# Shaping a nanobody against sporulation protein YabP

The target, YabP from Eubacteriales: MEDKVNSNTHHRLVINDRERVSITGVTDVISFDTDAVIIETEMGTLTIKGMDLHVNRLNLDKEELDLDGQIDSLEYSDGARYGSKGSWMSKLFG

The starting nanobody, numbered sequentially rather than by an antibody scheme: QVQLQESGGGLVQAGGSLRLSCAASGNNFRILRMGWYRQAPGKERELVAGIGYSGKAEYADSVKGRFTISRDNAKNTVYLQMNSLKPEDTAVYYCAVRALSFSPGNRTEPYWGQGTQVTVSS

Predicted complex (target, then binder):
Amino acid sequence: MEDKVNSNTHHRLVINDRERVSITGVTDVISFDTDAVIIETEMGTLTIKGMDLHVNRLNLDKEELDLDGQIDSLEYSDGARYGSKGSWMSKLFG
Amino acid sequence: QVQLQESGGGLVQAGGSLRLSCAASGNNFRILRMGWYRQAPGKERELVAGIGYSGKAEYADSVKGRFTISRDNAKNTVYLQMNSLKPEDTAVYYCAVRALSFSPGNRTEPYWGQGTQVTVSS
């Protein structure tokens, strides 16, 4: 079994003017839509809501995401349990 | 547009094994999560296994310990190793990916394969 690359990137979130967001420690992107972004981070699931959200840059190998738009809210939740009905994977292909 | 090429399905006797593969290709996209769903006659499509870009996997309870999902990010390819197959695993298996398009809209979209039949005889 090939070992997974361990992330040494700390999670940081920088918001400028409620318009530009730079995020490190991004381990996966669950969904990205113009009004909501859901990502996995080293510190849990992060949901960003707003309007006209756009990806400026995404590099998952470096665990980096830059986005811009009009930011309404940011919410963390702790990870979901395996087998949960609300798991991110079970919701995508309805 | 993302195109999915599935392979590896077929007929196998109970207790046997199959390995499914699905390669994603296309321009102006980043493949994020990948996985497998299945649909048996008269039943709803259900998640079998999924895997994120980092390699974190999730499995349906009915296949845990028997199926293993993996991915090769360089080839945008996902694999499903199915061991200890049972007649109830008989279904059409669909490759599914979620991809971020850098075309207008700049959003994640689901993409589905055409499906491959897996039949497990008793």

The site includes two stretches of YabP, Asp28 to Thr34 and Leu53 to Asp61, both partly in strands, and helical residues Trp88, Met89, Leu92 and Phe93. Nothing here is measured in a lab: structures and outcomes alike are computed. Every substitution is in the binder, and each variant is built on the running best.

## Gly52Lys

Gly52, in CDR2, only grazes target Asp28 and Trp88. How does lysine alter recognition?

Predicted recognition improves, and Lys52 is carried forward. It forms a salt bridge with target Glu40 and packs against Trp88. A long, positive side chain probably suits this acidic neighbourhood, which glycine can hardly reach.

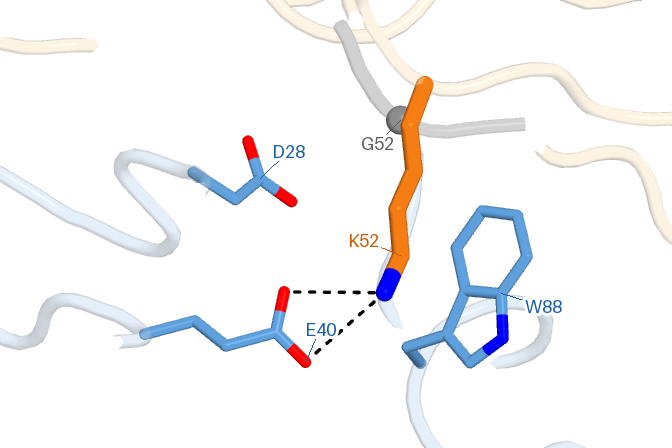
Gly52Lys beside target Asp28, Glu40 and Trp88, with the old side chain gray, the new one orange and target residues blue. Dashes in these pictures mark polar contacts in a single prediction; only those that persist from model to model count as bonds in the text.

## Asn106Ser

Asn106, in CDR3, rests on target His54 and Val55 and hydrogen-bonds to the Val55 backbone. What affinity change is expected from serine?

An increase is predicted, so Ser106 stays. It keeps those contacts and adds target Phe32. The smaller polar side chain may fit more comfortably between the strands.

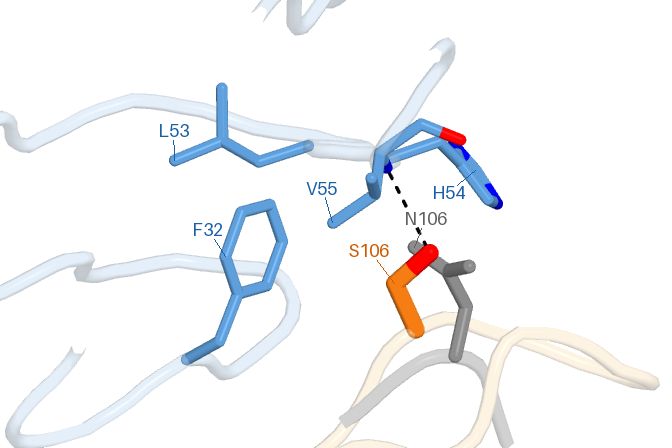
Asn106Ser with target Phe32, His54 and Val55.

## Leu32Phe, Gly50Ala, Glu58Gln and Phe102Tyr

Leu32 touches target Val29, Phe102 touches Val55, Glu58 brushes Met89, and Gly50 has no steady partner. What do these substitutions do?

They sharply erode predicted binding and are dropped. The binder's Phe32 adds target Leu58 and Leu60, Ala50 reaches Phe93, Tyr102 keeps Val55, and Gln58 loses contact. These mostly added contacts do not explain the loss.

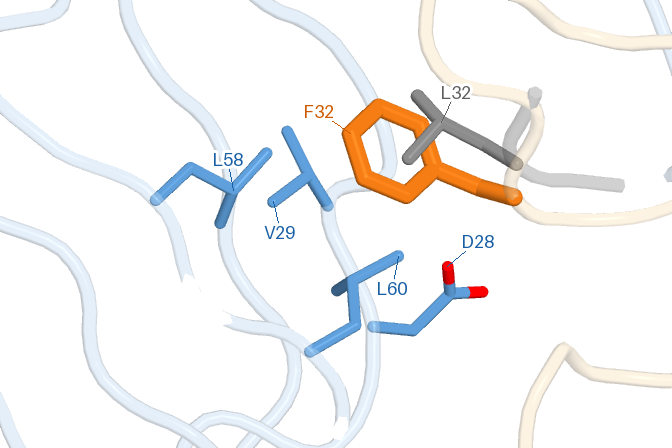
Leu32Phe with target Val29, Leu58 and Leu60.

## Arg30Val and Phe102Val

Arg30, in CDR1, lies against target Leu58, and Phe102 against Val55. Do two valines hurt binding?

No, predicted binding is essentially unchanged, and the running best stands. Both valines keep their partners, suggesting that a small nonpolar surface suffices for these contacts.

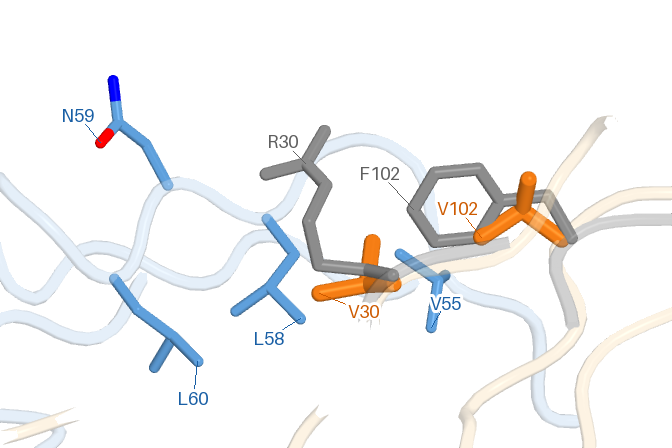
Arg30Val and Phe102Val with target Val55 and Leu58.

## Glu109Tyr

Glu109, in CDR3, has no steady target contact. Would the tyrosine variant be preferred over the running best?

No, neither is predicted to bind better, so Glu109 remains. Tyrosine finds no partner either, which probably explains why swapping charge for a ring matters little.

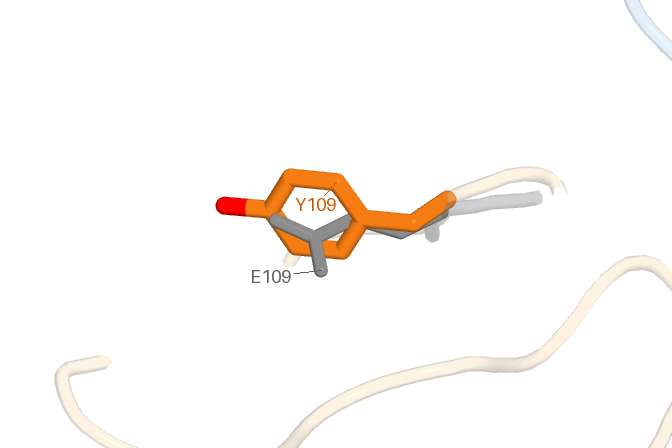
Glu109Tyr, with no target residue near enough to draw.

## Lys52Arg and Phe102Trp

Lys52 pairs with target Glu40, while Phe102 sits on Val55. True or false: this variant would outperform the running best?

False, it is predicted to underperform badly and is discarded. Arg52 pairs with target Asp28 instead and touches Trp88. Trp102 adds target Leu58, which the binder's Arg30 loses. Extra bulk may be disruptive, but neither substitution can be blamed alone.

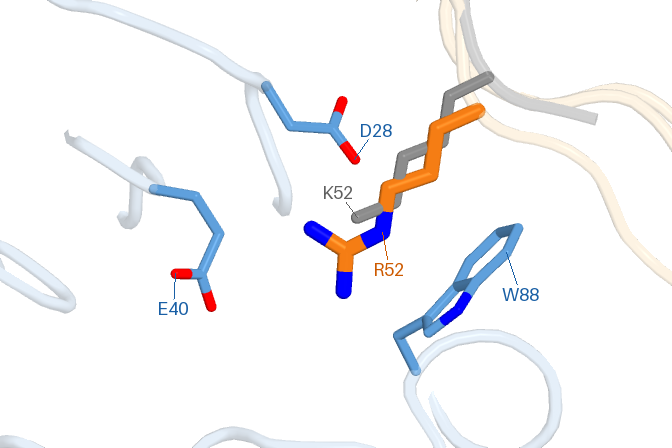
Lys52Arg with target Asp28, Glu40 and Trp88.

## Tyr53Trp

Tyr53, in CDR2, packs against target Leu60 and Asp61 and hydrogen-bonds to Asp61. How does tryptophan affect recognition?

Modelled recognition is unchanged, and Tyr53 stays. Tryptophan reproduces these contacts, presumably because it too combines a ring with a hydrogen-bond donor.

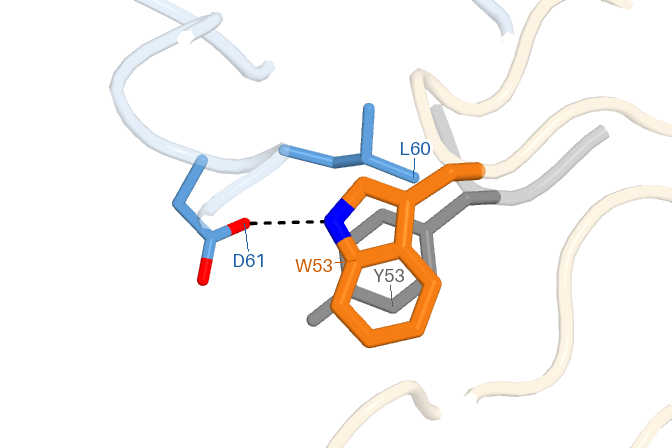
Tyr53Trp with target Leu60 and Asp61.

## Arg33Pro, Gly35Glu, Tyr53Trp and Leu100His

Arg33 forms a salt bridge with target Asp28 and touches Phe93, which Gly35 grazes. Tyr53 holds target Leu60 and Asp61, and Leu100 covers Phe32 and Val55. What happens to expected affinity?

It decreases greatly, and the variant is dropped. The binder shifts: Pro33 meets target Trp88, Glu35 skims the helix, Trp53 trades Asp61 for Leu58, and His100 moves to Ile38. Trp53 is tolerated alone, so suspicion falls on the others, which remove a salt bridge and put polar groups near hydrophobic surfaces.

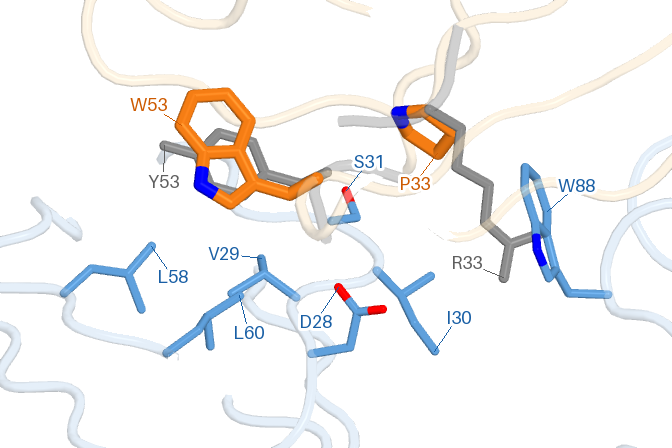
Arg33Pro and Tyr53Trp near target Asp28, Leu58, Leu60 and Trp88, with the old binder laid onto the new pose.

## Arg98Tyr

Arg98, in CDR3, hydrogen-bonds to the backbone of target Ile30. Briefly, how does tyrosine change binding?

It leaves predicted binding as is and is not adopted. Tyr98 gives up the hydrogen bond but packs against target Leu92 and Phe93, perhaps an even trade.

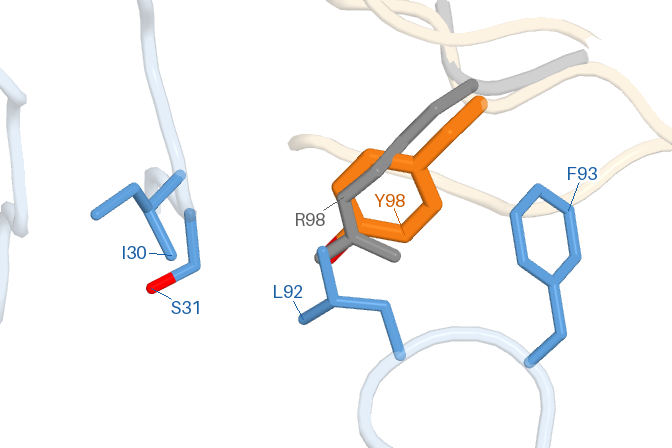
Arg98Tyr with target Ile30, Leu92 and Phe93.

## Thr108Gln

Thr108, in CDR3, packs against target Ser31 and Phe32. It hydrogen-bonds to the Phe32 backbone through both its own backbone and its side chain. Does glutamine hurt?

Yes, it severely hurts predicted binding, so Thr108 stays. Gln108 keeps the backbone pairing but loses the packing and bonds to the backbone of target Val29 and Ile30. The binder's Arg98 loses its own bond to Ile30. Short, branched threonine probably fits this strand edge in a way longer side chains cannot.

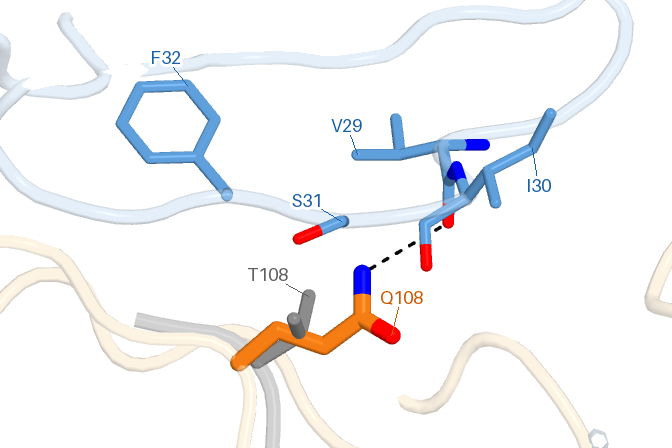
Thr108Gln with target Val29, Ile30, Ser31 and Phe32.

## Gly105Pro and Pro110Asp

In CDR3, Gly105 just brushes target His54, and Pro110 brushes Leu92. Would this variant be preferred to the running best?

Yes, it is predicted to bind better, and both substitutions are kept. Pro105 packs against target Thr34, Asp110 still only skims Leu92, and the binder's Phe102 gains Arg57. Proline may steady the loop, though the credit cannot be divided.

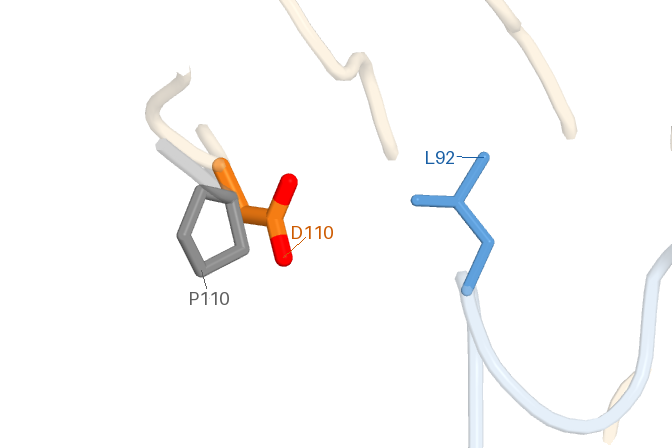
Pro110Asp beside target Leu92.

## Arg30Leu and Arg98Tyr

Arg30 packs on target Leu58 and bonds to its backbone. Arg98 now bonds to the backbone of target Ile30 and Leu92 and rests on Leu92. True or false: replacing both would beat the running best?

False, the two are predicted to tie, and the arginines remain. The pose shifts, with Leu30 covering target Leu58 and Leu60, and Tyr98 keeping the Ile30 bond while touching Ile30, Met89 and Ser90. New packing may offset the lost hydrogen bonds.

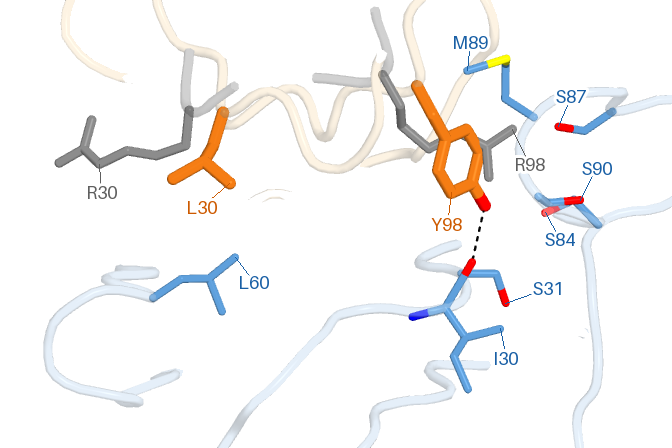
Arg98Tyr and Arg30Leu with target Ile30, Leu60, Met89 and Ser90.

## Leu32Ile, Tyr53Val, Glu58Lys and Arg98Ser

Leu32 touches target Val29, Tyr53 holds Leu60 and Asp61, Glu58 bonds to Ser87, and Arg98 links Ile30 and Leu92. How does this set alter recognition?

Predicted recognition worsens greatly, and nothing is kept. The binder moves: Ile32 meets target Ile30 and Thr45, Val53 makes only a backbone bond to Asp28, Lys58 lies on Phe93, and Ser98 loses contact. Shrinking positions 53 and 98 may remove important supports, though neither change is isolated.

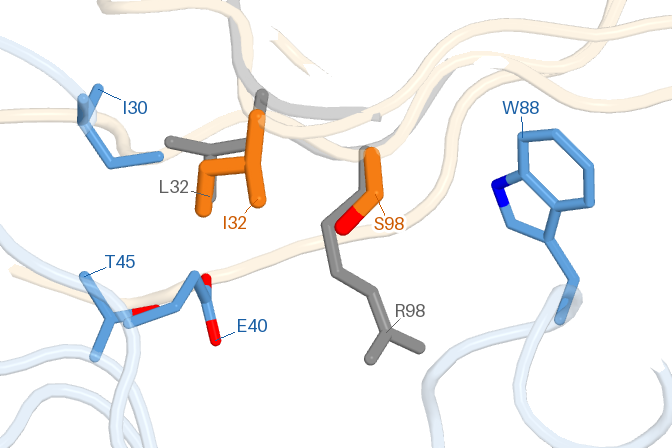
Leu32Ile and Arg98Ser near target Ile30, Thr45 and Trp88, with the old binder laid onto the new pose.

## Ser101Tyr, Phe102Leu, Ser106Asn and Thr108Phe

Ser101 grazes target Val55, and Phe102 covers Val55, Arg57 and Leu58. Ser106 contacts target Phe32, His54 and Val55, while Thr108 pairs with Phe32. What affinity change would you expect?

A large decrease is predicted, so the variant is dropped. Tyr101 finds no partner, Leu102 keeps only target Val55, and Asn106 adds a bond to His54. Phe108 touches target Ile30 and Ser31 but loses the hydrogen bonds to Phe32. That is a likely contributor, given how poorly Gln108 fares alone.

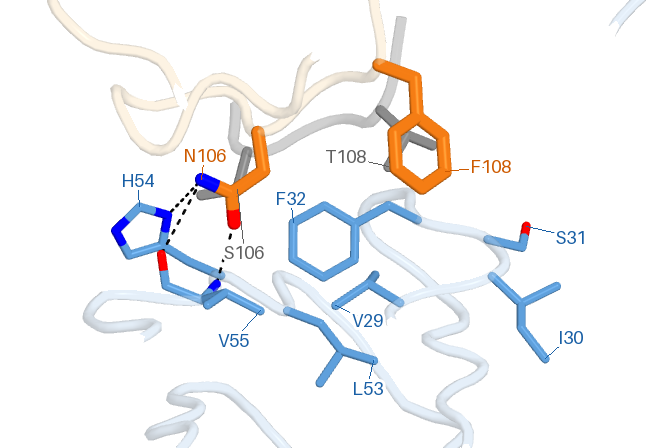
Ser106Asn and Thr108Phe with target Ile30, Ser31, Phe32, His54 and Val55.

## Arg30Phe, Ser54Asn, Arg98Tyr and Ser103Gly

Arg30 engages target Leu58, and Arg98 engages Ile30 and Leu92. Neither serine has a steady partner. In short, how does binding change?

The set boosts predicted binding and becomes the running best. Phe30 covers target Leu58 and Leu60, while Tyr98 bonds to the Ile30 backbone and packs against Ile30 and Met89. Asn54 and Gly103 make no steady contact, and Lys52 now pairs with target Asp28. Aromatic packing may help, but Tyr98 is neutral in earlier variants, and no substitution earns sole credit.

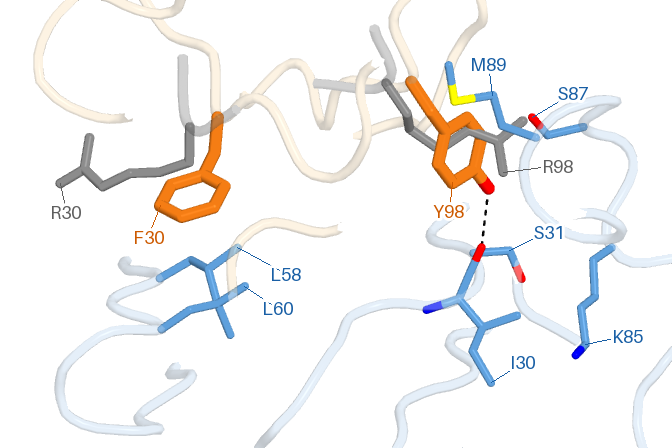
Arg98Tyr and Arg30Phe with target Ile30, Leu58, Leu60 and Met89.

## Phe30Ile, Lys52Gly, Ser106Asn and Asp110Pro

Phe30 covers target Leu58 and Leu60, and Lys52 engages Asp28 and Phe93. Ser106 contacts target Phe32, His54 and Val55, and Asp110 now bonds to Ser87. Do these substitutions hurt?

Yes, predicted binding suffers greatly, and the running best stands. Ile30 keeps both target leucines, but Gly52 loses the salt bridge, Asn106 loses target Phe32, and Pro110 trades Ser87 for Phe93. Reversing the individually helpful substitutions at 52 and 106 probably contributes.

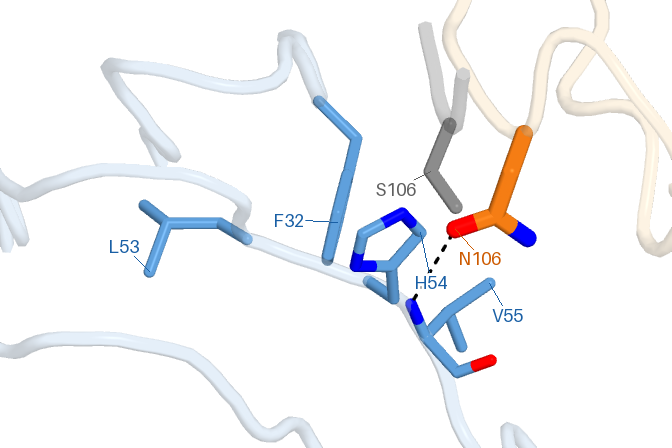
Ser106Asn with target Phe32, His54 and Val55.

## What YabP wants from a binder

The overall best carries Arg30Phe, Gly52Lys, Ser54Asn, Arg98Tyr, Ser103Gly, Gly105Pro, Asn106Ser and Pro110Asp. It is predicted to bind far better than the start, with a confidently modelled interface.

Its sequence: QVQLQESGGGLVQAGGSLRLSCAASGNNFFILRMGWYRQAPGKERELVAGIKYNGKAEYADSVKGRFTISRDNAKNTVYLQMNSLKPEDTAVYYCAVYALSFGPPSRTEDYWGQGTQVTVSS

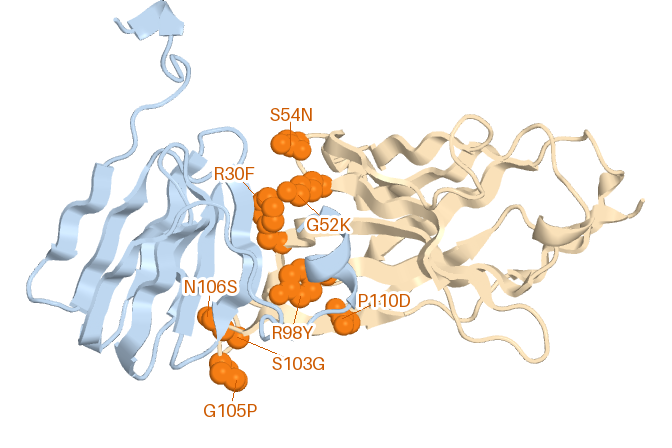
The final complex, with the target pale blue, the binder pale orange and side chains that differ from the start as orange spheres.

The predictions most clearly favor threonine at binder position 108, bonded to the target Phe32 backbone, small polar serine at 106, and lysine at 52 near target Asp28 and Glu40. The binder's Arg33 and Arg107 add salt bridges to target Asp28 and Asp33.

With less direct evidence, they favor nonpolar side chains at binder positions 30, 32, 100 and 102, against target Leu58, Leu60, Val29, Phe32 and Val55. Position 53 suits a hydrogen-bonding aromatic, 98 accepts arginine or tyrosine, and Pro105 and Asp110 help as a pair. Framework residues Tyr37, Leu47 and Trp112 cover the target helix.

The predictions disfavor longer or bulkier residues at 108, combinations that strip the positive charge from 33 or 52, and pairing Arg52 with Trp102. Extra contacts alone do not guarantee a better design.